Scientist: How does a binder grip a surface where polar, often acidic loops lie beside hydrophobic side chains? It has to cover the greasy parts without stranding the polar ones. Here a nanobody faces such a site on the PpiC domain of the foldase PrsA from Lactococcus lactis subsp. cremoris.

The target is: QPKVTVQHILTSDEDTAKQVISDLAAGKDFAMLAKTDSIDTATKDNGGKISFELNNKTLDATFKDAAYKLKNGDYTQTPVKVTDGYEVIKMIN

The starting nanobody is: QLQLVESGGGLVQAGGSMRLSCAASRNIIDGAMGWHRQAPGKQRELVAKIYKGETYYADSVKGRFTISRDNTKNTVYLQMNSLKVEDTAVYYCAARDFPVSPPYWGQGTQVTVSS

Folding the sequences together gives this model.
């Protein structure tokens, strides 16, 4: 099964996620923003990276749907509402 | 496939302390555990979470609440100090097998802080 790798940043509120998107548009490094702004303790210190199989059934469906709409190198242009807050997601491959 | 059993809730006066516990029915090898709460008329909100020793706290509880985990007992704890009336809520244990997985939820335990 093919694998998908993304970077993600989870924030507690929508305004912080919007600021992350603005910072990315200004050219700031995704990995640095993950370390600084992400509340996902599992991934923040590793650039926000998650890899999973394309047919994965255990990840949040809203997260996967948003990730699958992205071309490689693109990131979400609006915050994605999830259980723990708001996600910013970048497709790596 | 995962059962979570909370304990420790109840009535406490403002300024007091309370410790919540949540026992999981199996090991959560690469997952996270945490606590959410839902006050009357409000949406459920993340309070604290822990993954391999790394912690997060909502700003409203930072410095007052401490999350900890005993992996030998598959149990997560929330120590709540300096409680305020606005901490009154149903507290739900949450656990995830993987980052960004939908959580498994406990049934919740009521915490009531009286003035």
């Amino acid at each position: 099964q093919p694998k998908v790798t993304v970077q993600h940043i989870l924030t507690s509120d929508e305004d912080t996620a919007k600021q992350v998107i603005s910072d990315l548009a200004a050219g700031k490094d995704f990995a640095m923003l993950a370390k600084t702004d992400s509340i996902d303790t599992a991934t923040k210190d590793n650039g926000g990276k998650i890899s999973f199989e394309l047919n994965n059934k255990t990840l949040d469906a809203t997260f996967k749907d948003a990730a699958y709409k992205l071309k490689n190198g693109d990131y979400t242009q609006t915050p994605v509402k999830v259980t723990d807050g708001y996600e910013v997601i970048k497709m790596i491959n | 496939q995962l059962q979570l059993v909370e304990s420790g809730g109840g009535l406490v006066q403002a300024g007091g302390s309370m410790r919540l516990s949540c026992a999981a029915s199996r090991n959560i090898i690469d997952g996270a555990m945490g606590w959410h709460r839902q006050a009357p008329g409000k949406q459920r909100e993340l309070v604290a979470k822990i993954y391999k020793g790394e912690t997060y706290y909502a700003d409203s509880v930072k410095g007052r609440f401490t999350i900890s985990r005993d992996n030998t007992k598959n149990t997560v704890y929330l120590q709540m100090n300096s409680l305020k009336v606005e901490d009154t809520a149903v507290y739900y244990c949450a656990a995830r097998d993987f980052p960004v997985s939908p959580p498994y939820w406990g049934q919740g335990t009521q915490v009531t802080v009286s003035s």

Colleague: All the structures and effects I describe are computed predictions, and real binding may differ. Numbering runs sequentially along each chain, not by an antibody scheme. Each step is compared with the incumbent, the best design so far.

Scientist: What's the verdict on the binder substitutions Ala32 to His in CDR1, Glu54 to Asp in CDR2 and Pro102 to Arg in CDR3?

Colleague: Favourable: predicted binding improves greatly, and this becomes the incumbent. The start has no reliable placement on the target. Now Arg102 hydrogen-bonds to the backbone of target Lys57 and rests against Thr58, with which it also shares a main-chain hydrogen bond. Asp54 lies against target Thr41, and His32 grazes Ala42. This step alone can't divide the credit.

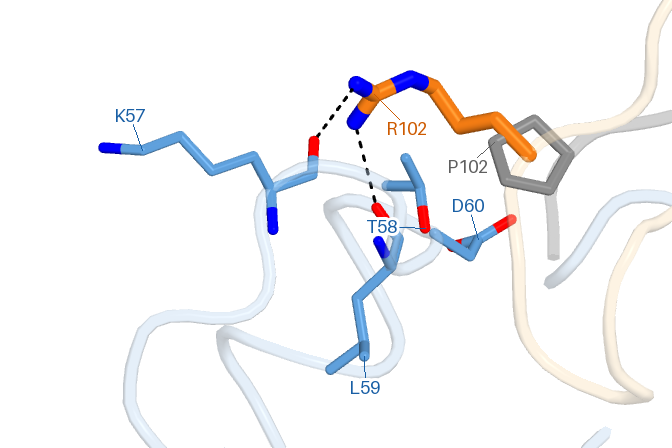
Binder Pro102 to Arg, with the old side chain gray, the new one orange, and target Lys57, Thr58, Leu59 and Asp60 blue. Throughout, dashed lines are the polar contacts of just the one model drawn; the description keeps to bonds found in a majority of the models.

Scientist: What would you expect Pro99 to Asn, Ser101 to Leu and Pro103 to Gln, all in CDR3, to do to binding?

Colleague: I'd expect them to weaken it greatly. In the incumbent, Pro99 sits against target Asp40 and Ile50, Ser101 meets Thr58, and Pro103 brushes Thr83. The variant can't be placed with confidence, so its contacts can't identify a culprit.

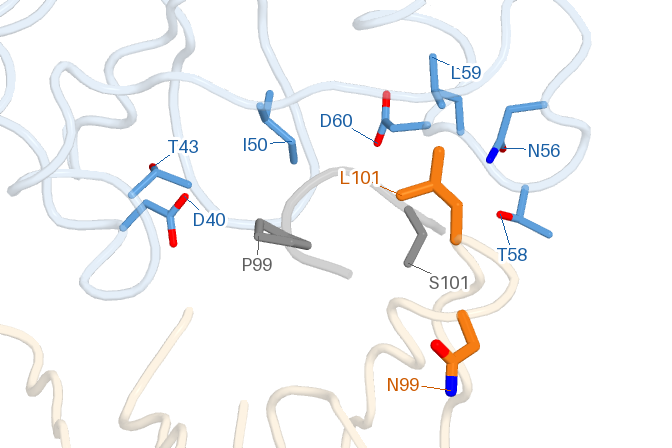
Binder Ser101 to Leu and Pro99 to Asn, laid onto the incumbent's pose near target Asp40, Ile50 and Thr58.

Scientist: Do Tyr51 to Pro and Asp54 to Leu in CDR2, with Arg96 to Lys in CDR3, make this a better binder?

Colleague: No, a far worse one is predicted, with no dependable pose. The original residues contact target Ala42, Thr41 and Asp84, respectively. Proline might distort CDR2, but the three effects are entangled.

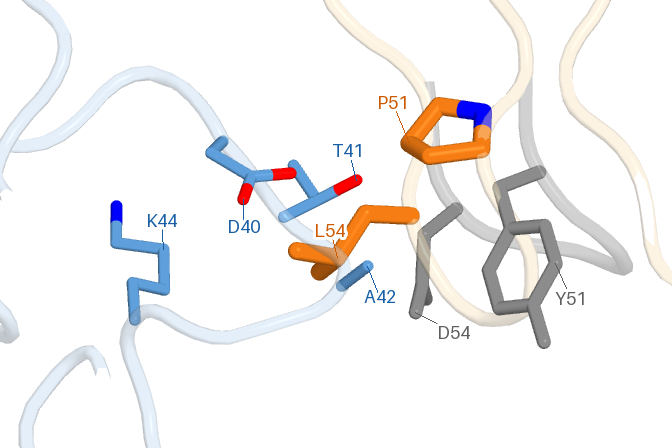
Binder Asp54 to Leu and Tyr51 to Pro, laid onto the incumbent's pose near target Thr41 and Ala42.

Scientist: Does Gly31 to Leu in CDR1 reduce binding?

Colleague: No, predicted binding holds about level. Neither residue keeps a lasting contact with the target, so the added hydrophobic bulk presumably has nothing to cover. Gly31 stays.

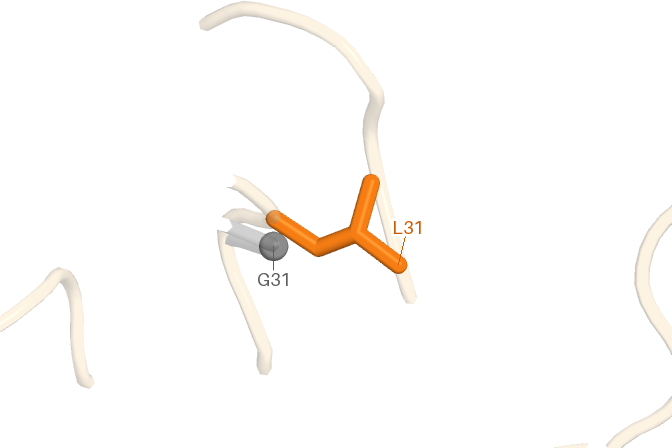
Binder Gly31 to Leu, with no target residue near enough to draw.

Scientist: Does binder Arg96 to Ser leave the target bound more firmly than the incumbent does?

Colleague: No, much less firmly in the prediction. Arginine forms a salt bridge with Asp84 in a target loop, whereas the short, neutral serine finds no steady partner. Binder Phe98 also loses contact with target Asn56 and Leu59, suggesting that the charge pair helps position CDR3.

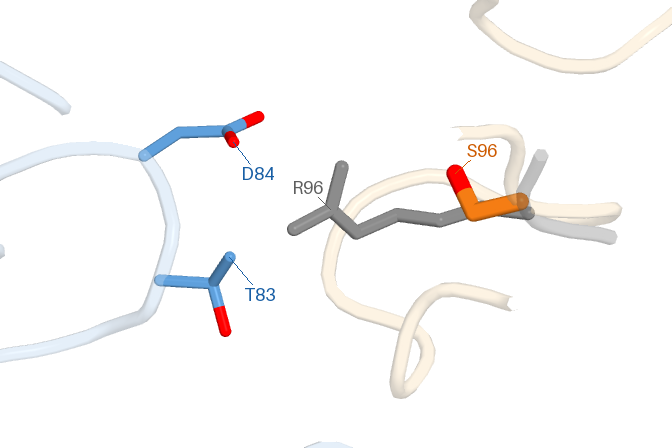
Binder Arg96 to Ser beside target Thr83 and Asp84.

Scientist: Is Phe98 to Ser in CDR3 a favourable change?

Colleague: Yes, it's predicted to be favourable, and it joins the incumbent. Phenylalanine lies against target Ile50, Asn56 and Leu59, while serine only skims Ile50. However, binder Val100 gains contact with target His8. Perhaps removing the bulky ring lets the loop settle better against the target's strands.

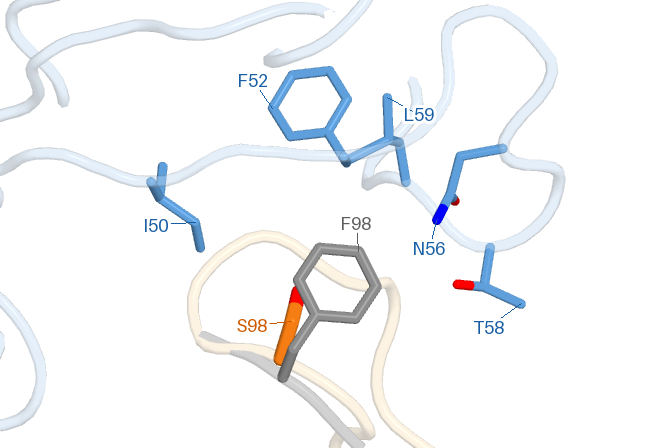
Binder Phe98 to Ser near target Ile50, Asn56 and Leu59.

Scientist: What's the verdict on Tyr51 to Arg and Tyr56 to Ser in CDR2, with Arg102 to Pro?

Colleague: Unfavourable, with much weaker predicted binding. The incumbent's tyrosines cover target Ala42 and Ile39, and Arg102 bonds to the backbone of Lys57 and Thr58. No trustworthy pose emerges for the variant, and any of the substitutions could contribute.

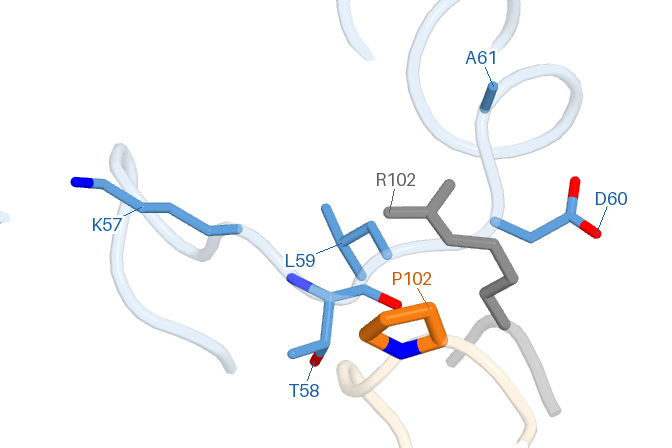
Binder Arg102 to Pro, laid onto the incumbent's pose beside target Lys57 through Ala61.

Scientist: What would you expect from Arg102 to Pro alone?

Colleague: I'd expect much weaker binding. Proline rests on target Leu59 and Asp60 but loses the hydrogen bonds to Lys57 and Thr58. Binder Ser101 trades its packing on target Thr58 for a hydrogen bond to that residue's backbone, and binder Val100 leaves His8. Proline has no backbone NH to donate and restricts loop shape, either of which could explain the damage.

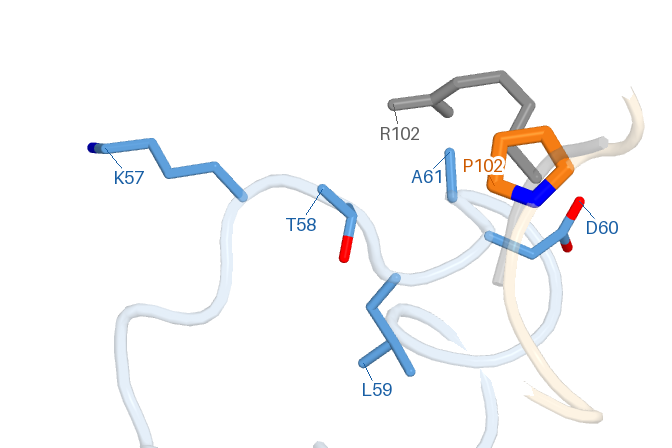
Binder Arg102 to Pro beside target Lys57, Thr58, Leu59 and Asp60.

Scientist: Does Arg96 to Lys by itself make this a better binder?

Colleague: Yes, the prediction says it does, and Lys96 is carried forward. Both residues form a salt bridge with target Asp84, so the contacts don't explain the gain. Taken with the serine result, this suggests that positive charge matters here. It also shows that a losing combination can conceal a useful substitution.

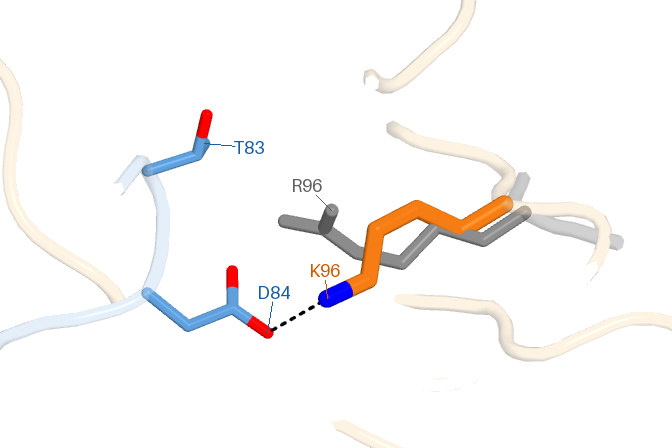
Binder Arg96 to Lys beside target Thr83 and Asp84.

Scientist: Does binder Tyr56 to Gln reduce binding?

Colleague: Yes, it reduces predicted binding. Glutamine keeps the contact with target Ile39 and adds Thr41. But Lys49, also in CDR2, loses its salt bridge to target Asp84 and leans on Ile39. That lost charge pair may outweigh the added packing.

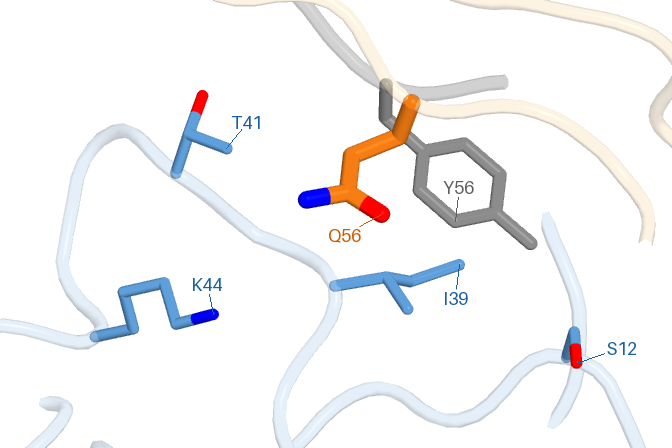
Binder Tyr56 to Gln near target Ile39 and Thr41.

Scientist: I'm curious whether binder Asp54 to Ser holds the target more firmly.

Colleague: No, about as firmly, as modelled. Both residues sit against target Thr41, so this contact doesn't appear to need a negative charge. The incumbent keeps Asp54.

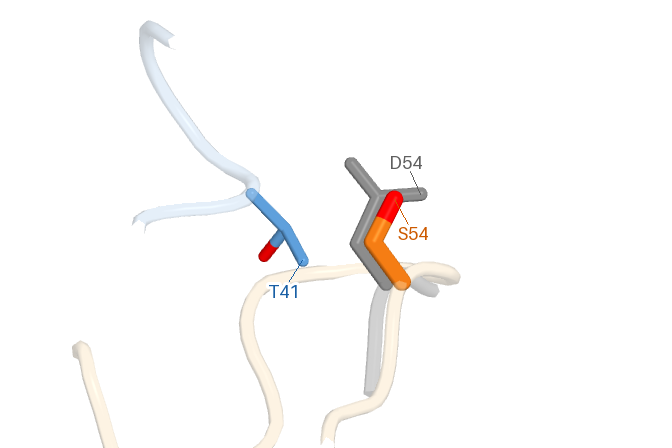
Binder Asp54 to Ser beside target Thr41.

Scientist: Could you say whether binder Tyr51 to Phe is favourable?

Colleague: It's predicted to be roughly neutral. Either ring covers the small methyl side chain of target Ala42, which suggests that the hydroxyl adds little. Tyr51 remains.

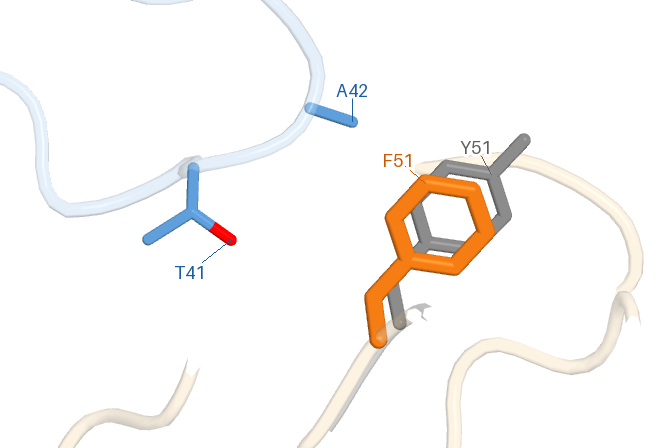
Binder Tyr51 to Phe beside target Thr41 and Ala42.

Scientist: What's the verdict on Asp54 to Glu, Ser101 to Glu and Arg102 to Leu in the binder?

Colleague: Unfavourable: computed binding is far weaker. Glu54 still meets target Thr41. Where Ser101 only brushes the target, Glu101 presses on Thr58 and Leu59 and hydrogen-bonds to Thr58. Leu102 keeps the main-chain bond to Thr58, loses the bond to Lys57 and lies against Asp60. Putting an acid and a greasy side chain near that target aspartate may be costly, though neither is tested alone.

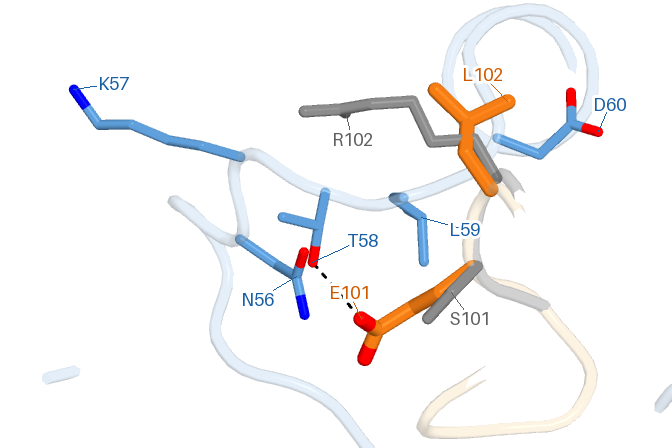
Binder Arg102 to Leu and Ser101 to Glu beside target Asn56 through Asp60.

Scientist: What should binder Tyr51 to Lys, Asp54 to Asn and Arg102 to Lys do to binding, if anything?

Colleague: Probably weaken it, going by the prediction. Lys51 gives up the contact with target Ala42, and Asn54 scarcely reaches Thr41. Lys102 keeps the packing and main-chain bond with Thr58, but not the bond to Lys57. A looser CDR2 is one plausible cause.

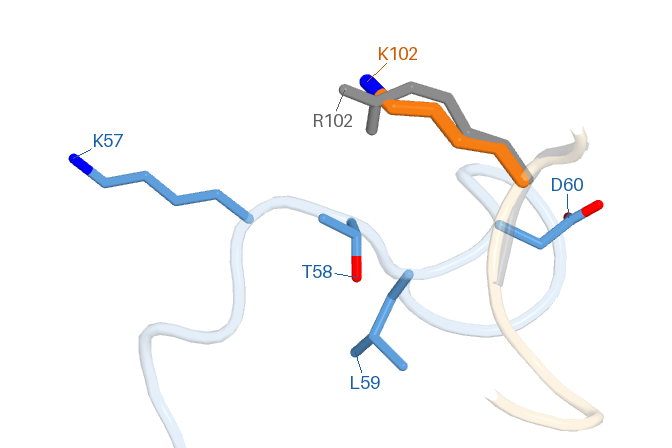
Binder Arg102 to Lys beside target Lys57 through Asp60.

Scientist: Do Tyr51 to Ser, Ser101 to Leu and Arg102 to Ile make a better binder?

Colleague: No, a much worse one is expected. They remove the ring over target Ala42 and put hydrophobic side chains where the incumbent meets the loop around target Thr58. Either could hurt, but the variant's placement is too uncertain to tell.

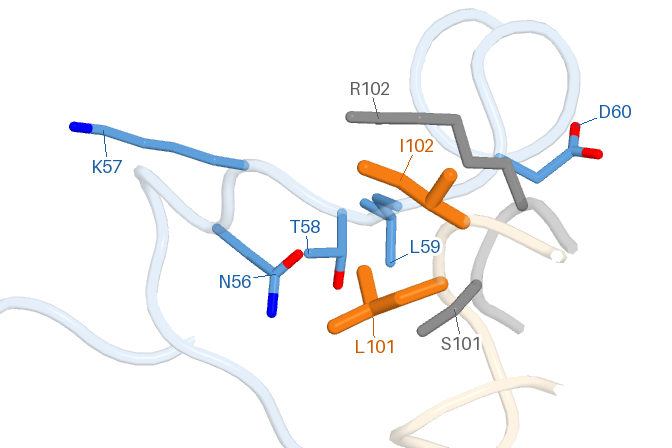
Binder Arg102 to Ile and Ser101 to Leu, laid onto the incumbent's pose beside target Asn56 through Asp60.

Scientist: Does binder Pro99 to Asn alone reduce binding?

Colleague: Yes, predicted binding falls sharply, and no convincing pose remains. Proline fits against target Asp40 and Ile50, and its ring may also hold CDR3 in shape, which a flexible, polar asparagine would do poorly. This substitution could be enough to account for the earlier loss that includes it.

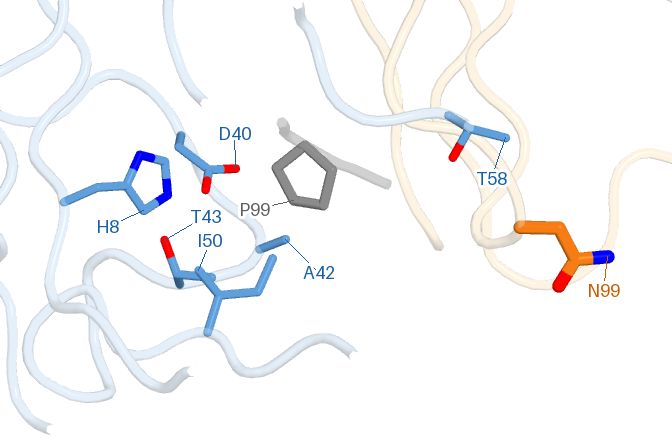
Binder Pro99 to Asn, laid onto the incumbent's pose near target His8, Asp40 and Ile50.

Scientist: Does binder Arg102 to Ser leave the target bound more firmly?

Colleague: No, about as firmly in the prediction, so Arg102 stays. Serine loses the bond to target Lys57 and the packing on Thr58, yet retains the main-chain bond to Thr58. Since proline loses that bond and fares badly, I infer that the backbone matters more here than arginine's charge. The bond is no guarantee, though, as the combinations containing Leu102 or Lys102 keep it too.

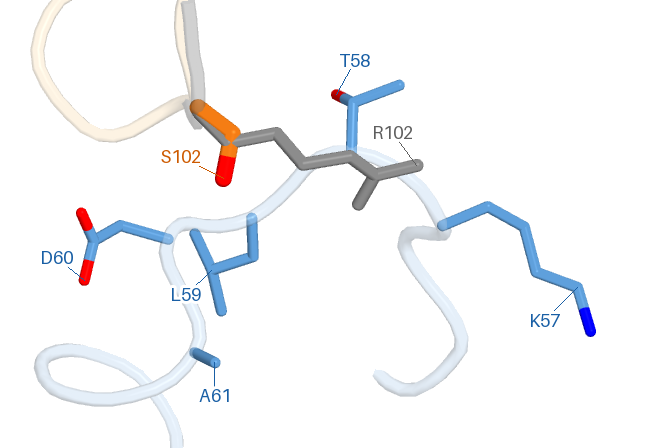
Binder Arg102 to Ser beside target Lys57 through Ala61.

Scientist: Which design ranks best overall?

Colleague: The one carrying His32, Asp54, Lys96, Ser98 and Arg102, which ranks far above the start and has a confidently predicted interface: QLQLVESGGGLVQAGGSMRLSCAASRNIIDGHMGWHRQAPGKQRELVAKIYKGDTYYADSVKGRFTISRDNTKNTVYLQMNSLKVEDTAVYYCAAKDSPVSRPYWGQGTQVTVSS

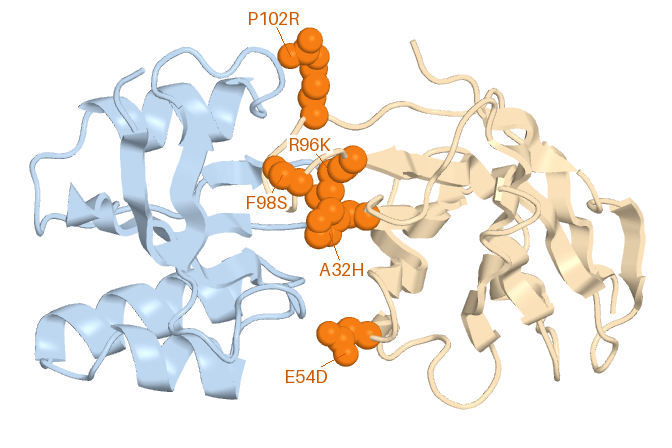
The whole final complex, with the target pale blue, the binder pale orange and side chains that differ from the start as orange spheres.

Scientist: So what does this target want from a binder?

Colleague: The predictions favour a CDR3 with proline at 99, against target Asp40 and Ile50, and a small serine over phenylalanine at 98. Binder Val100 nestles among target His8, Ile50, Phe52, Leu59 and Phe63 and shares a backbone hydrogen bond with Asp60, although no substitution tests it. Binder position 102 accepts arginine or serine, both pairing with the backbone of target Thr58.

They also favour positive charge at target Asp84, supplied by binder Lys49 and by position 96, where lysine beats arginine. Binder Pro103 and framework His36, Leu46 and Trp105 add contacts around target Thr83 and Asp84. In CDR2, the preference is for tyrosine at 56 against target Ile39, while either aromatic ring tried serves at 51, and a small polar residue suffices at 54.

The predictions argue against proline at binder position 102, replacing Pro99, removing the charge at 96, and gaining packing at the expense of a salt bridge to target Asp84.